Designing a minibinder against a GYD domain-containing protein

The starting design is a 93-residue helical minibinder that lays two helices against its target, a GYD domain-containing protein from Alphaproteobacteria.

Target: MITMMIKFKYTPEAMKAIFLSGDDRKEAMKKMIEPLGGKFISSYGMQGQYYHMMMIAEFPSMTEYLAVAAKGIFLGGAIADYKAIQLIPTDTLQAASKLIDNIEYKAPSN

Starting binder: LEEDYRELARLQQELRQIEARFAEKTRGYRERQARAIARLKASGGKDSKALTEIFQQQAKIQARSDPFEPEADRVQAQIYDVEMRIAEKLAAS

The predicted pose of the binder on its target:
């Protein structure tokens, strides 16, 4: 599983359409992600930011993320700009810490 | 209230100027990406080479966003403050 954060900005046209219809974009995101074995985690509006929306989701691999991004962003036409960041869960950092003592390494200057 | 709308228009123009500089710095990447998106659409989503090109260009665009993002966020925060001031005045009337 990989965890992705996507910060994005809707086009003005898409924002109007969502506002006027009361469209629940959370359900649209779940419908794309869940059939691929992914999990929608959360979404938020970000006040006073250029990217005014943010979403966090889990995917089985980079493959499923790229498929969802292609469909939702590039084929969908509602997203004006975005930035994707892979997140590291703190449990993953704790698991990595437990492995440190199992690693042998000699630095090139030592 | 009228002064607030004038300030909002000025800030929106400033944001457009910041966006135009980012677009100029990423123009080549965005042009290649747009052509690849058109190929992907024409193939019904099946052109894997177009898909690869789209994400390669996106990585280059995203790498250029670091100096743009704080400048855009500063102006966007000012826009938000003005919009809230307008909303408060309208609610008070």
């Amino acid at each position: 599983m990989i965890t992705m954060m996507i910060k994005f900005k809707y086009t003005p046209e898409a924002m109007k359409a969502i506002f006027l219809s009361g469209d629940d974009r959370k359900e649209a995101m779940k419908k794309m992600i869940e059939p691929l074995g992914g999990k929608f985690i959360s979404s938020y509006g970000m006040q006073g930011q250029y990217y005014h929306m943010m979403m966090i989701a889990e995917f089985p691999s980079m493959t499923e993320y790229l498929a969802v991004a292609a469909k939702g962003i590039f084929l969908g036409g509602a997203i004006a700009d975005y930035k994707a960041i892979q997140l590291i869960p703190t449990d993953t950092l704790q698991a990595a810490s437990k492995l440190i003592d199992n690693i042998e390494y000699k630095a090139p200057s030592n | 209230l009228e002064e607030d709308y004038r300030e909002l228009a000025r800030l929106q123009q400033e944001l457009r100027q910041i966006e135009a500089r980012f677009a100029e710095k990423t123009r080549g990447y965005r042009e290649r990406q747009a052509r690849a998106i058109a190929r992907l659409k024409a193939s019904g989503g099946k052109d894997s080479k177009a898909l690869t090109e789209i994400f390669q260009q996106q990585a280059k665009i995203q790498a250029r966003s670091d100096p743009f993002e704080p400048e855009a966020d500063r102006v966007q925060a000012q826009i938000y403050d003005v919009e809230m001031r307008i909303a408060e005045k309208l609610a008070a009337s």

At one end, the binder's Ile37, Leu40, Ile54 and Phe55 gather around a hydrophobic patch that includes target Phe74 and Leu75. Its second helix then passes the target strand bearing Tyr82 and Lys83 and reaches the target loop from Gln47 to Tyr51. Every structure and binding outcome here comes from computation, not experiment. Substitutions are always in the binder, and each mutant is built on and compared with the baseline, the best design so far.

1. Binder Glu19 rests on target Tyr50, Ile54 rests on target Phe74, and Gln33 grazes that same Phe74. Can you tell me if Glu19Asp + Gln33Asn + Ile54Gln compromises binding? Yes, predicted binding suffers badly, and the baseline stays. No reliable complex emerges. A polar glutamine may suit the hydrophobic patch poorly, but the three effects cannot be separated.

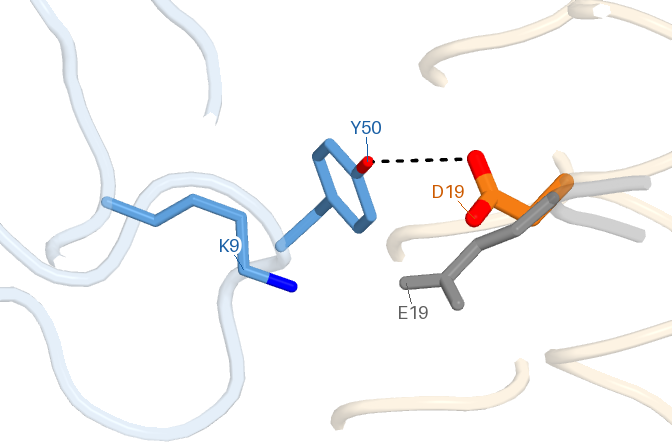
Glu19Asp beside target Lys9 and Tyr50, with the old side chain gray, the new one orange and target residues blue. Here and below, any dashes link polar atoms that lie close in one sampled model; the text counts only contacts that most of the models share.

2. Binder Asp73 lies against target Gln49 and hydrogen-bonds to the backbone of target Tyr50. Does the Asp73Asn mutant lose affinity? No, it gains predicted affinity and becomes the baseline. Asparagine keeps both contacts and adds a hydrogen bond to target Gln49, perhaps because an amide can donate as well as accept.

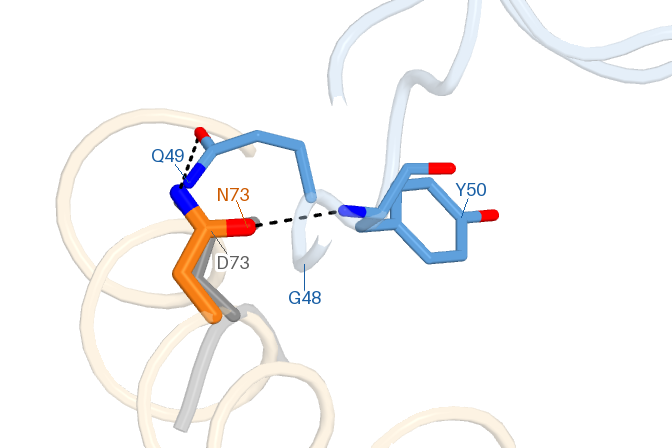
Asp73Asn with target Gly48, Gln49 and Tyr50.

3. Binder Gln58 touches target Phe74 and Tyr82, bonding to the latter's backbone. Is Gln58Lys an upgrade? No, it is a sideways move in the model and is not kept. Lysine holds on to target Tyr82 but leaves Phe74, while binder Arg30 loses a salt bridge to target Asp81. Small gains elsewhere may offset these losses.

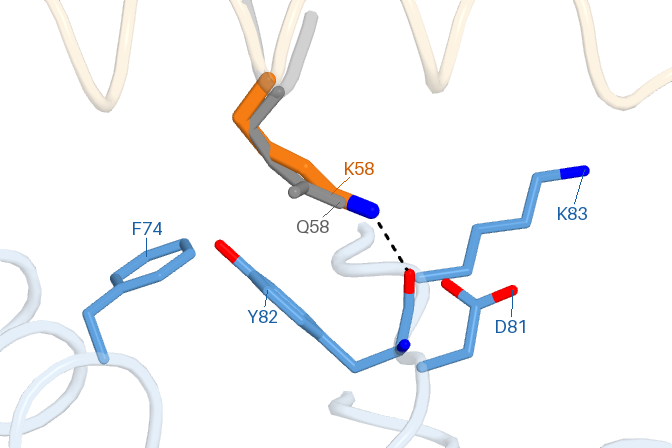
Gln58Lys with target Phe74, Asp81, Tyr82 and Lys83.

4. In this baseline, binder Glu19 forms a salt bridge with target Lys9 and leans on target Tyr50, while Ala77 just reaches target Gly48. Gain, loss or no change from Glu19Val + Ala77Gln? Essentially no predicted change, so the baseline stands. Both new side chains only skim the target, suggesting that this salt bridge is dispensable.

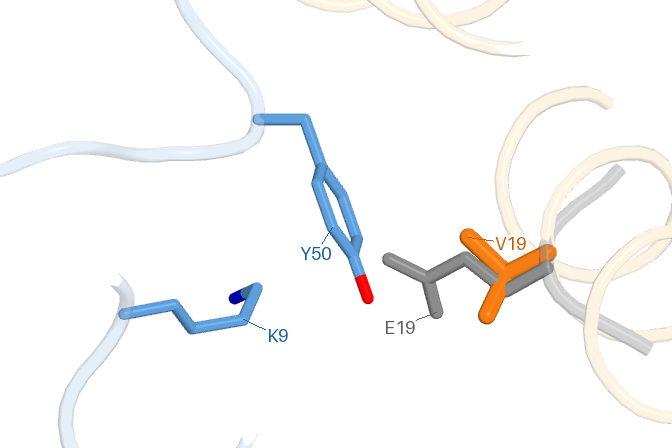
Glu19Val with target Lys9 and Tyr50.

5. Binder Arg30 pairs with target Asp81, and Leu51 brushes target Ala70. Does Arg30Lys + Leu51Trp compromise binding? Yes, the computed loss is large, and both are dropped. The salt bridge disappears, and although tryptophan settles on target Ala70, binder Leu40 loses target Leu75. The bulky ring may disturb neighboring packing, though either substitution could be responsible.

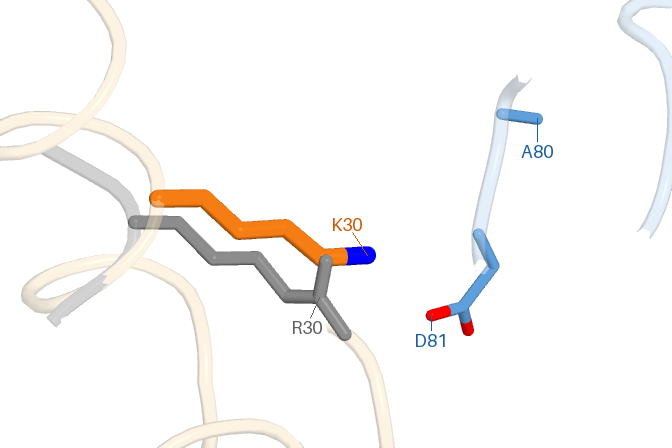
Arg30Lys with target Ala80 and Asp81.

6. Binder Glu19 meets target Lys9 and Tyr50, Leu40 covers target Leu75, and Gln62 lies on target Lys83 while bonding to the target's Ala84 backbone. Does Glu19Lys + Leu40Ala + Gln62Met lose affinity? Yes, predicted affinity falls, and the baseline remains. The new lysine faces a like charge on target Lys9, alanine hardly reaches target Leu75, and methionine gives up the backbone bond. Each could contribute.

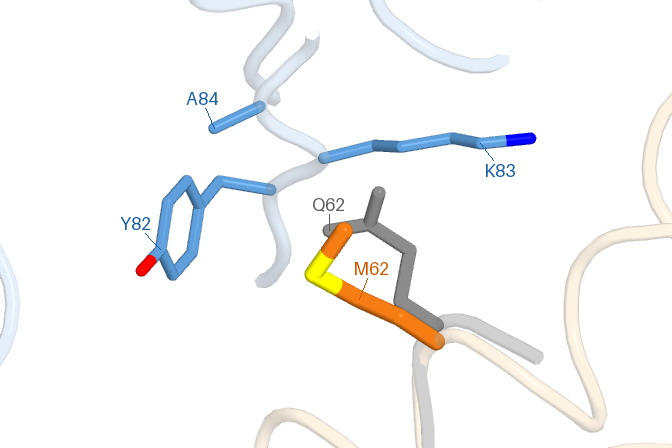
Gln62Met with target Tyr82, Lys83 and Ala84.

7. Binder Ile37 and Leu40 cover target Phe74 and Leu75 respectively, and Glu19 still meets target Lys9 and Tyr50. Is Glu19Met + Ile37Asn + Leu40Arg an upgrade? No, it is a steep predicted downgrade and is discarded. The model cannot place the binder confidently, plausibly because polar and charged groups now face the hydrophobic patch.

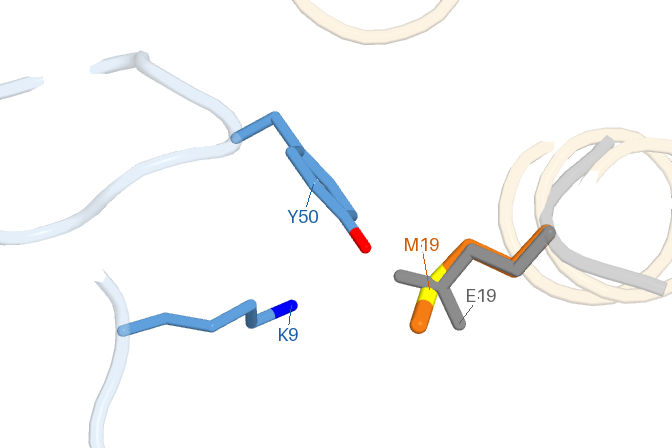
Glu19Met with target Lys9 and Tyr50.

8. Binder Glu69 bridges target Lys7 and Lys83 and touches target Tyr51, while Asn73 and Gln76 hold the target loop around Gln49. Gain, loss or no change from Glu69Ser + Asn73Gly + Gln76Asn? A heavy predicted loss, so nothing carries forward. No dependable pose is found. Shorter side chains probably cannot reach these partners, and glycine may loosen the helix.

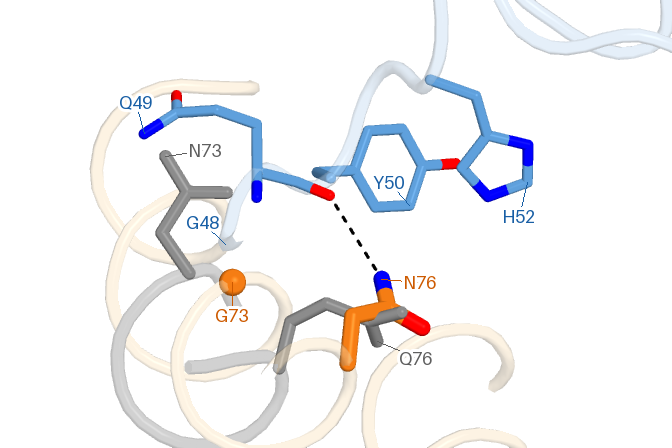
Gln76Asn + Asn73Gly with target Gly48, Gln49, Tyr50 and His52.

9. The binder's own Asp81 makes no lasting contact with the target. Can you tell me if Asp81Ser compromises binding? No, modelled binding is intact, though without a gain the baseline stays. Serine makes no steady contact either, which likely explains the indifference.

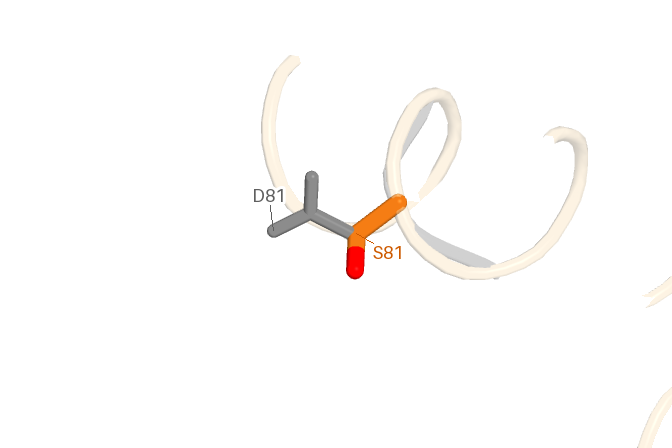
Asp81Ser, with no target residue near enough to draw.

10. Binder Ile54 and Gln58 both touch target Phe74, and Gln58 also holds target Tyr82. Does Ile54Ala + Gln58Lys lose affinity? No, predicted affinity rises, and this becomes the baseline. Alanine still touches target Phe74, now joined by binder Leu40 and Leu51. Lys58 keeps target Tyr82 and replaces binder Arg30 as the partner of target Asp81. Since Gln58Lys alone made little difference, the smaller residue at 54 seems to matter, perhaps by letting the helices settle differently.

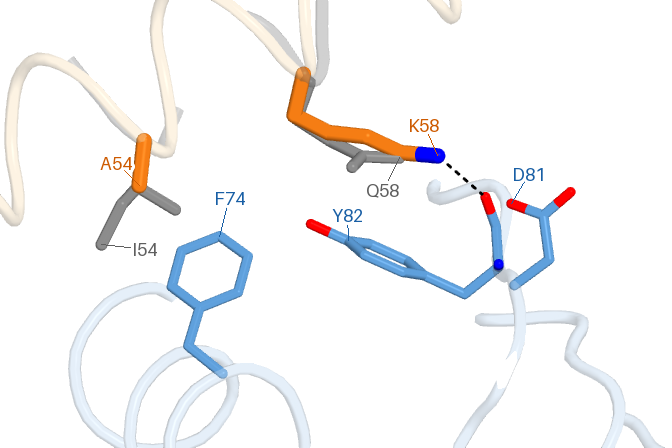
Gln58Lys + Ile54Ala with target Phe74, Asp81 and Tyr82.

11. Binder Ala54 touches target Phe74, Phe55 nestles among target Leu66, Ala69, Ala70 and Phe74, and Glu69 bridges target Lys7 and Lys83. Is Ala54Phe + Phe55Tyr + Glu69Gln an upgrade? No, it is a major predicted downgrade, and the baseline holds. No convincing complex forms. Crowding, a buried hydroxyl and the lost charge are all possible causes.

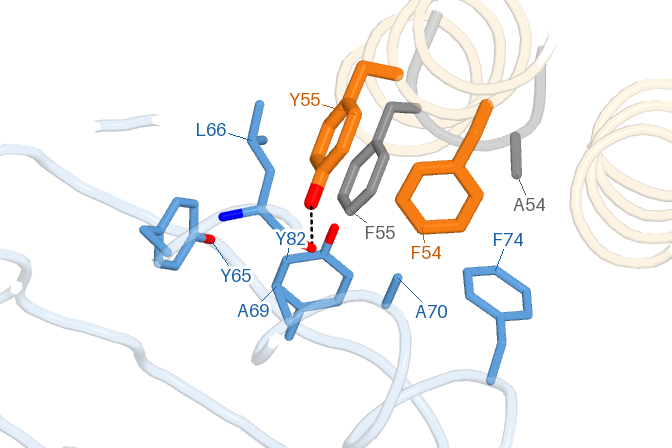
Phe55Tyr + Ala54Phe with target Tyr65, Leu66, Ala69, Ala70, Phe74 and Tyr82.

12. Binder Ile18, Pro70 and Met84 have no steady target contacts. Gain, loss or no change from Ile18Thr + Pro70Glu + Met84Phe? A predicted gain, and all three enter the baseline. The new residues also stay off the target, though binder Asp66 regains a salt bridge to target Lys83. Removing proline might steady the second helix, but the contacts do not settle the cause.

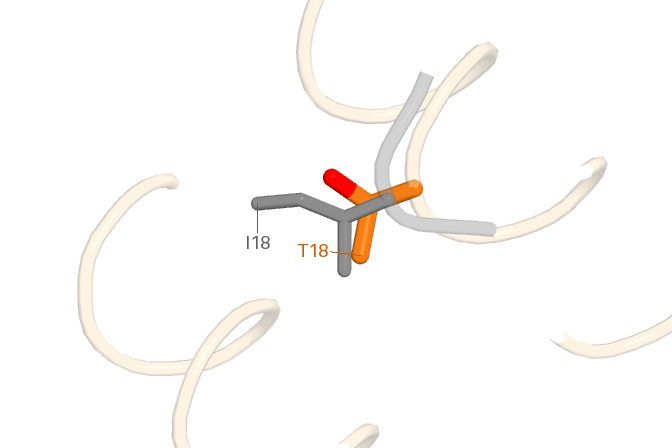
Ile18Thr, with no target residue in drawing range.

13. Binder Gln62 holds target Lys83 and Ala84, Asn73 bonds to target Gln49 and Tyr50, and Ala77 grazes target Gly48. Does Gln62Pro + Asn73Asp + Ala77Ser compromise binding? Yes, severely in the prediction, and it is set aside. The binder has no trustworthy placement. Proline may distort the helix, and the return to aspartate undoes an earlier gain.

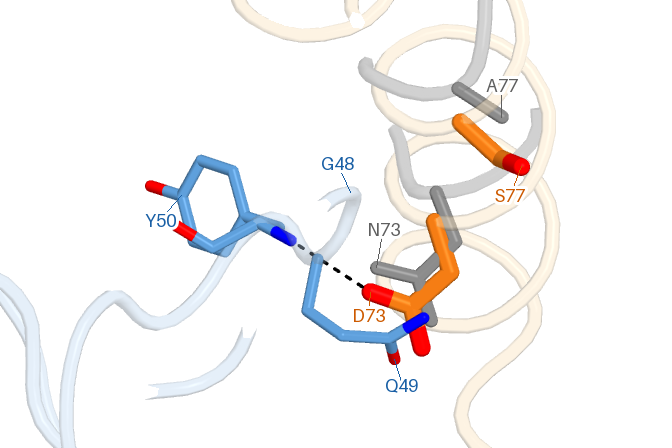
Asn73Asp + Ala77Ser with target Gly48, Gln49 and Tyr50.

14. Binder Leu15 touches target Tyr50, Leu40 spans target Phe74 and Leu75, and Lys58 holds target Asp81 and Tyr82. Does Leu15Lys + Leu40Val + Lys58Glu lose affinity? Yes, predicted affinity drops sharply, leaving the baseline unchanged. The new lysine leaves the target, and valine reaches only target Leu75. Glutamate loses the backbone bond to target Tyr82 and probably repels target Asp81.

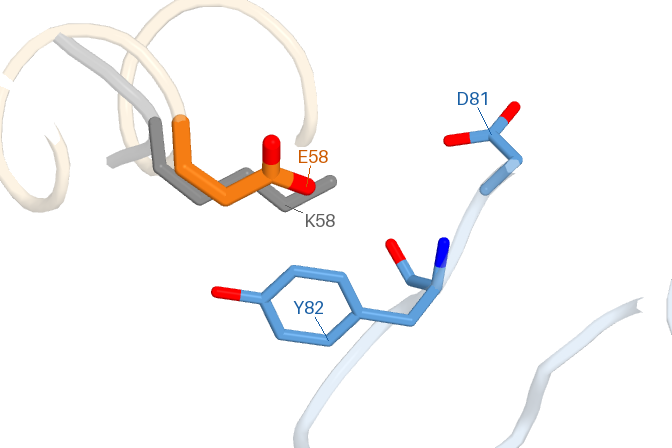
Lys58Glu with target Asp81 and Tyr82.

15. Binder Phe68 lies against target Tyr50. Is Phe68Leu an upgrade? No, it is a large computed downgrade and is not adopted. Leucine still touches that tyrosine, but binder Leu15 and Gln76 lose it. The broad aromatic ring seems to organize the packing here in a way leucine cannot.

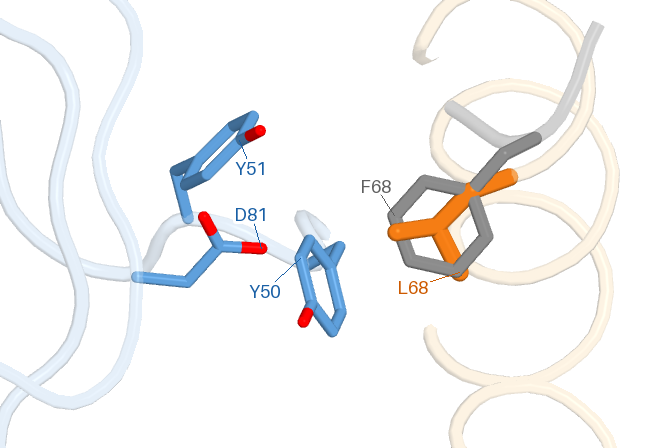
Phe68Leu with target Tyr50, Tyr51 and Asp81.

16. Binder Glu19 now hydrogen-bonds to target Tyr50, Leu40 covers target Phe74 and Leu75, and Lys58 engages target Asp81 and Tyr82. Gain, loss or no change from Glu19Asp + Leu40Phe + Lys58Ala? A large predicted loss, so the baseline stays. Aspartate pairs with target Lys9 but sits near the like charge of target Asp81. Phenylalanine misses target Phe74, alanine forfeits the salt bridge and backbone bond, and binder Leu15 and Phe68 leave target Tyr50. The cost may well be shared.

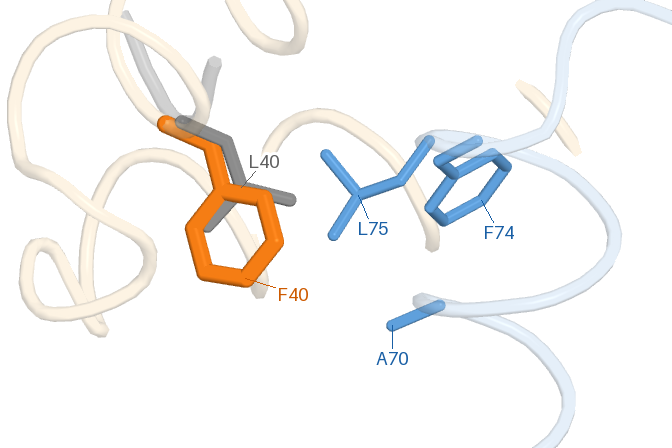
Leu40Phe with target Ala70, Phe74 and Leu75.

17. Binder Lys41 rests on target Leu75. Can you tell me if Lys41Glu compromises binding? No, predicted binding is about the same, and the baseline is retained. Glutamate makes the same contact, suggesting that the side chain's carbon stem matters more than its charge.

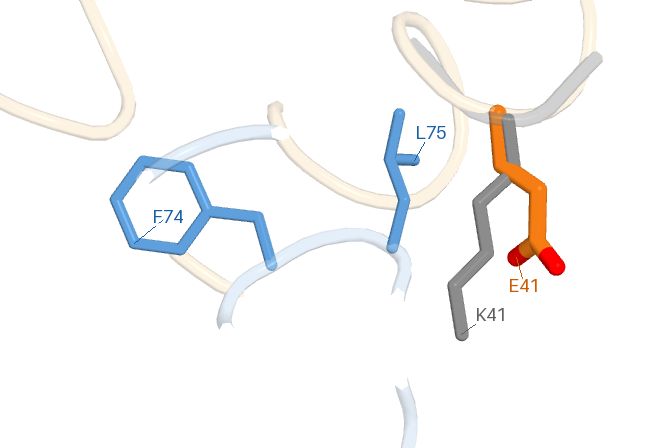
Lys41Glu with target Phe74 and Leu75.

18. Binder Glu19 bonds to target Tyr50, Ala77 skims target Gly48, and Tyr80 covers target Gln47 and Gly48. Does Glu19Pro + Ala77Glu + Tyr80Gly lose affinity? Yes, much predicted affinity is lost, and the mutant is dropped. No credible binding pose appears. Proline and glycine may both weaken their helices, and glycine also removes the ring covering the loop.

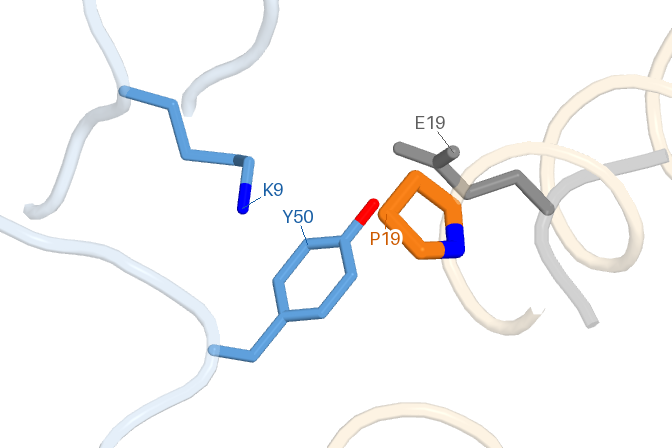
Glu19Pro with target Lys9 and Tyr50.

The best design is mutant 12, carrying Ile18Thr + Ile54Ala + Gln58Lys + Pro70Glu + Asp73Asn + Met84Phe. It has a confidently modelled interface and far better predicted binding than the start.

Final binder: LEEDYRELARLQQELRQTEARFAEKTRGYRERQARAIARLKASGGKDSKALTEAFQQKAKIQARSDPFEEEANRVQAQIYDVEFRIAEKLAAS

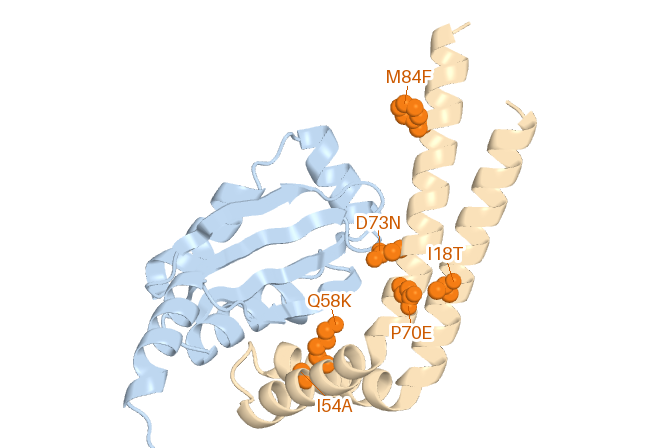
The final complex, with the target pale blue, the binder pale orange and side chains that differ from the start as orange spheres.

So what does this target want? Around target Phe74 and Leu75, the predictions favor hydrophobic side chains at binder positions 37, 40, 51 and 55, with a small alanine at 54. Along the target strands, they favor Lys58 facing target Asp81, Gln62 bonding to the backbone, and acidic Asp66 and Glu69 facing the target's lysines. At the target loop, they favor aromatic Phe68 against target Tyr50 and neutral Asn73 bonding to target Gln49, with binder Leu15, Gln76 and Tyr80 alongside. Binder positions 41 and 81 tolerate the changes tried.

The predictions argue most directly against trading Phe68 for leucine. Less certainly, since the evidence comes from combined substitutions, they discourage polar or oversized residues at the hydrophobic patch, like charges near target Lys9 or Asp81, and new prolines or glycines within the helices.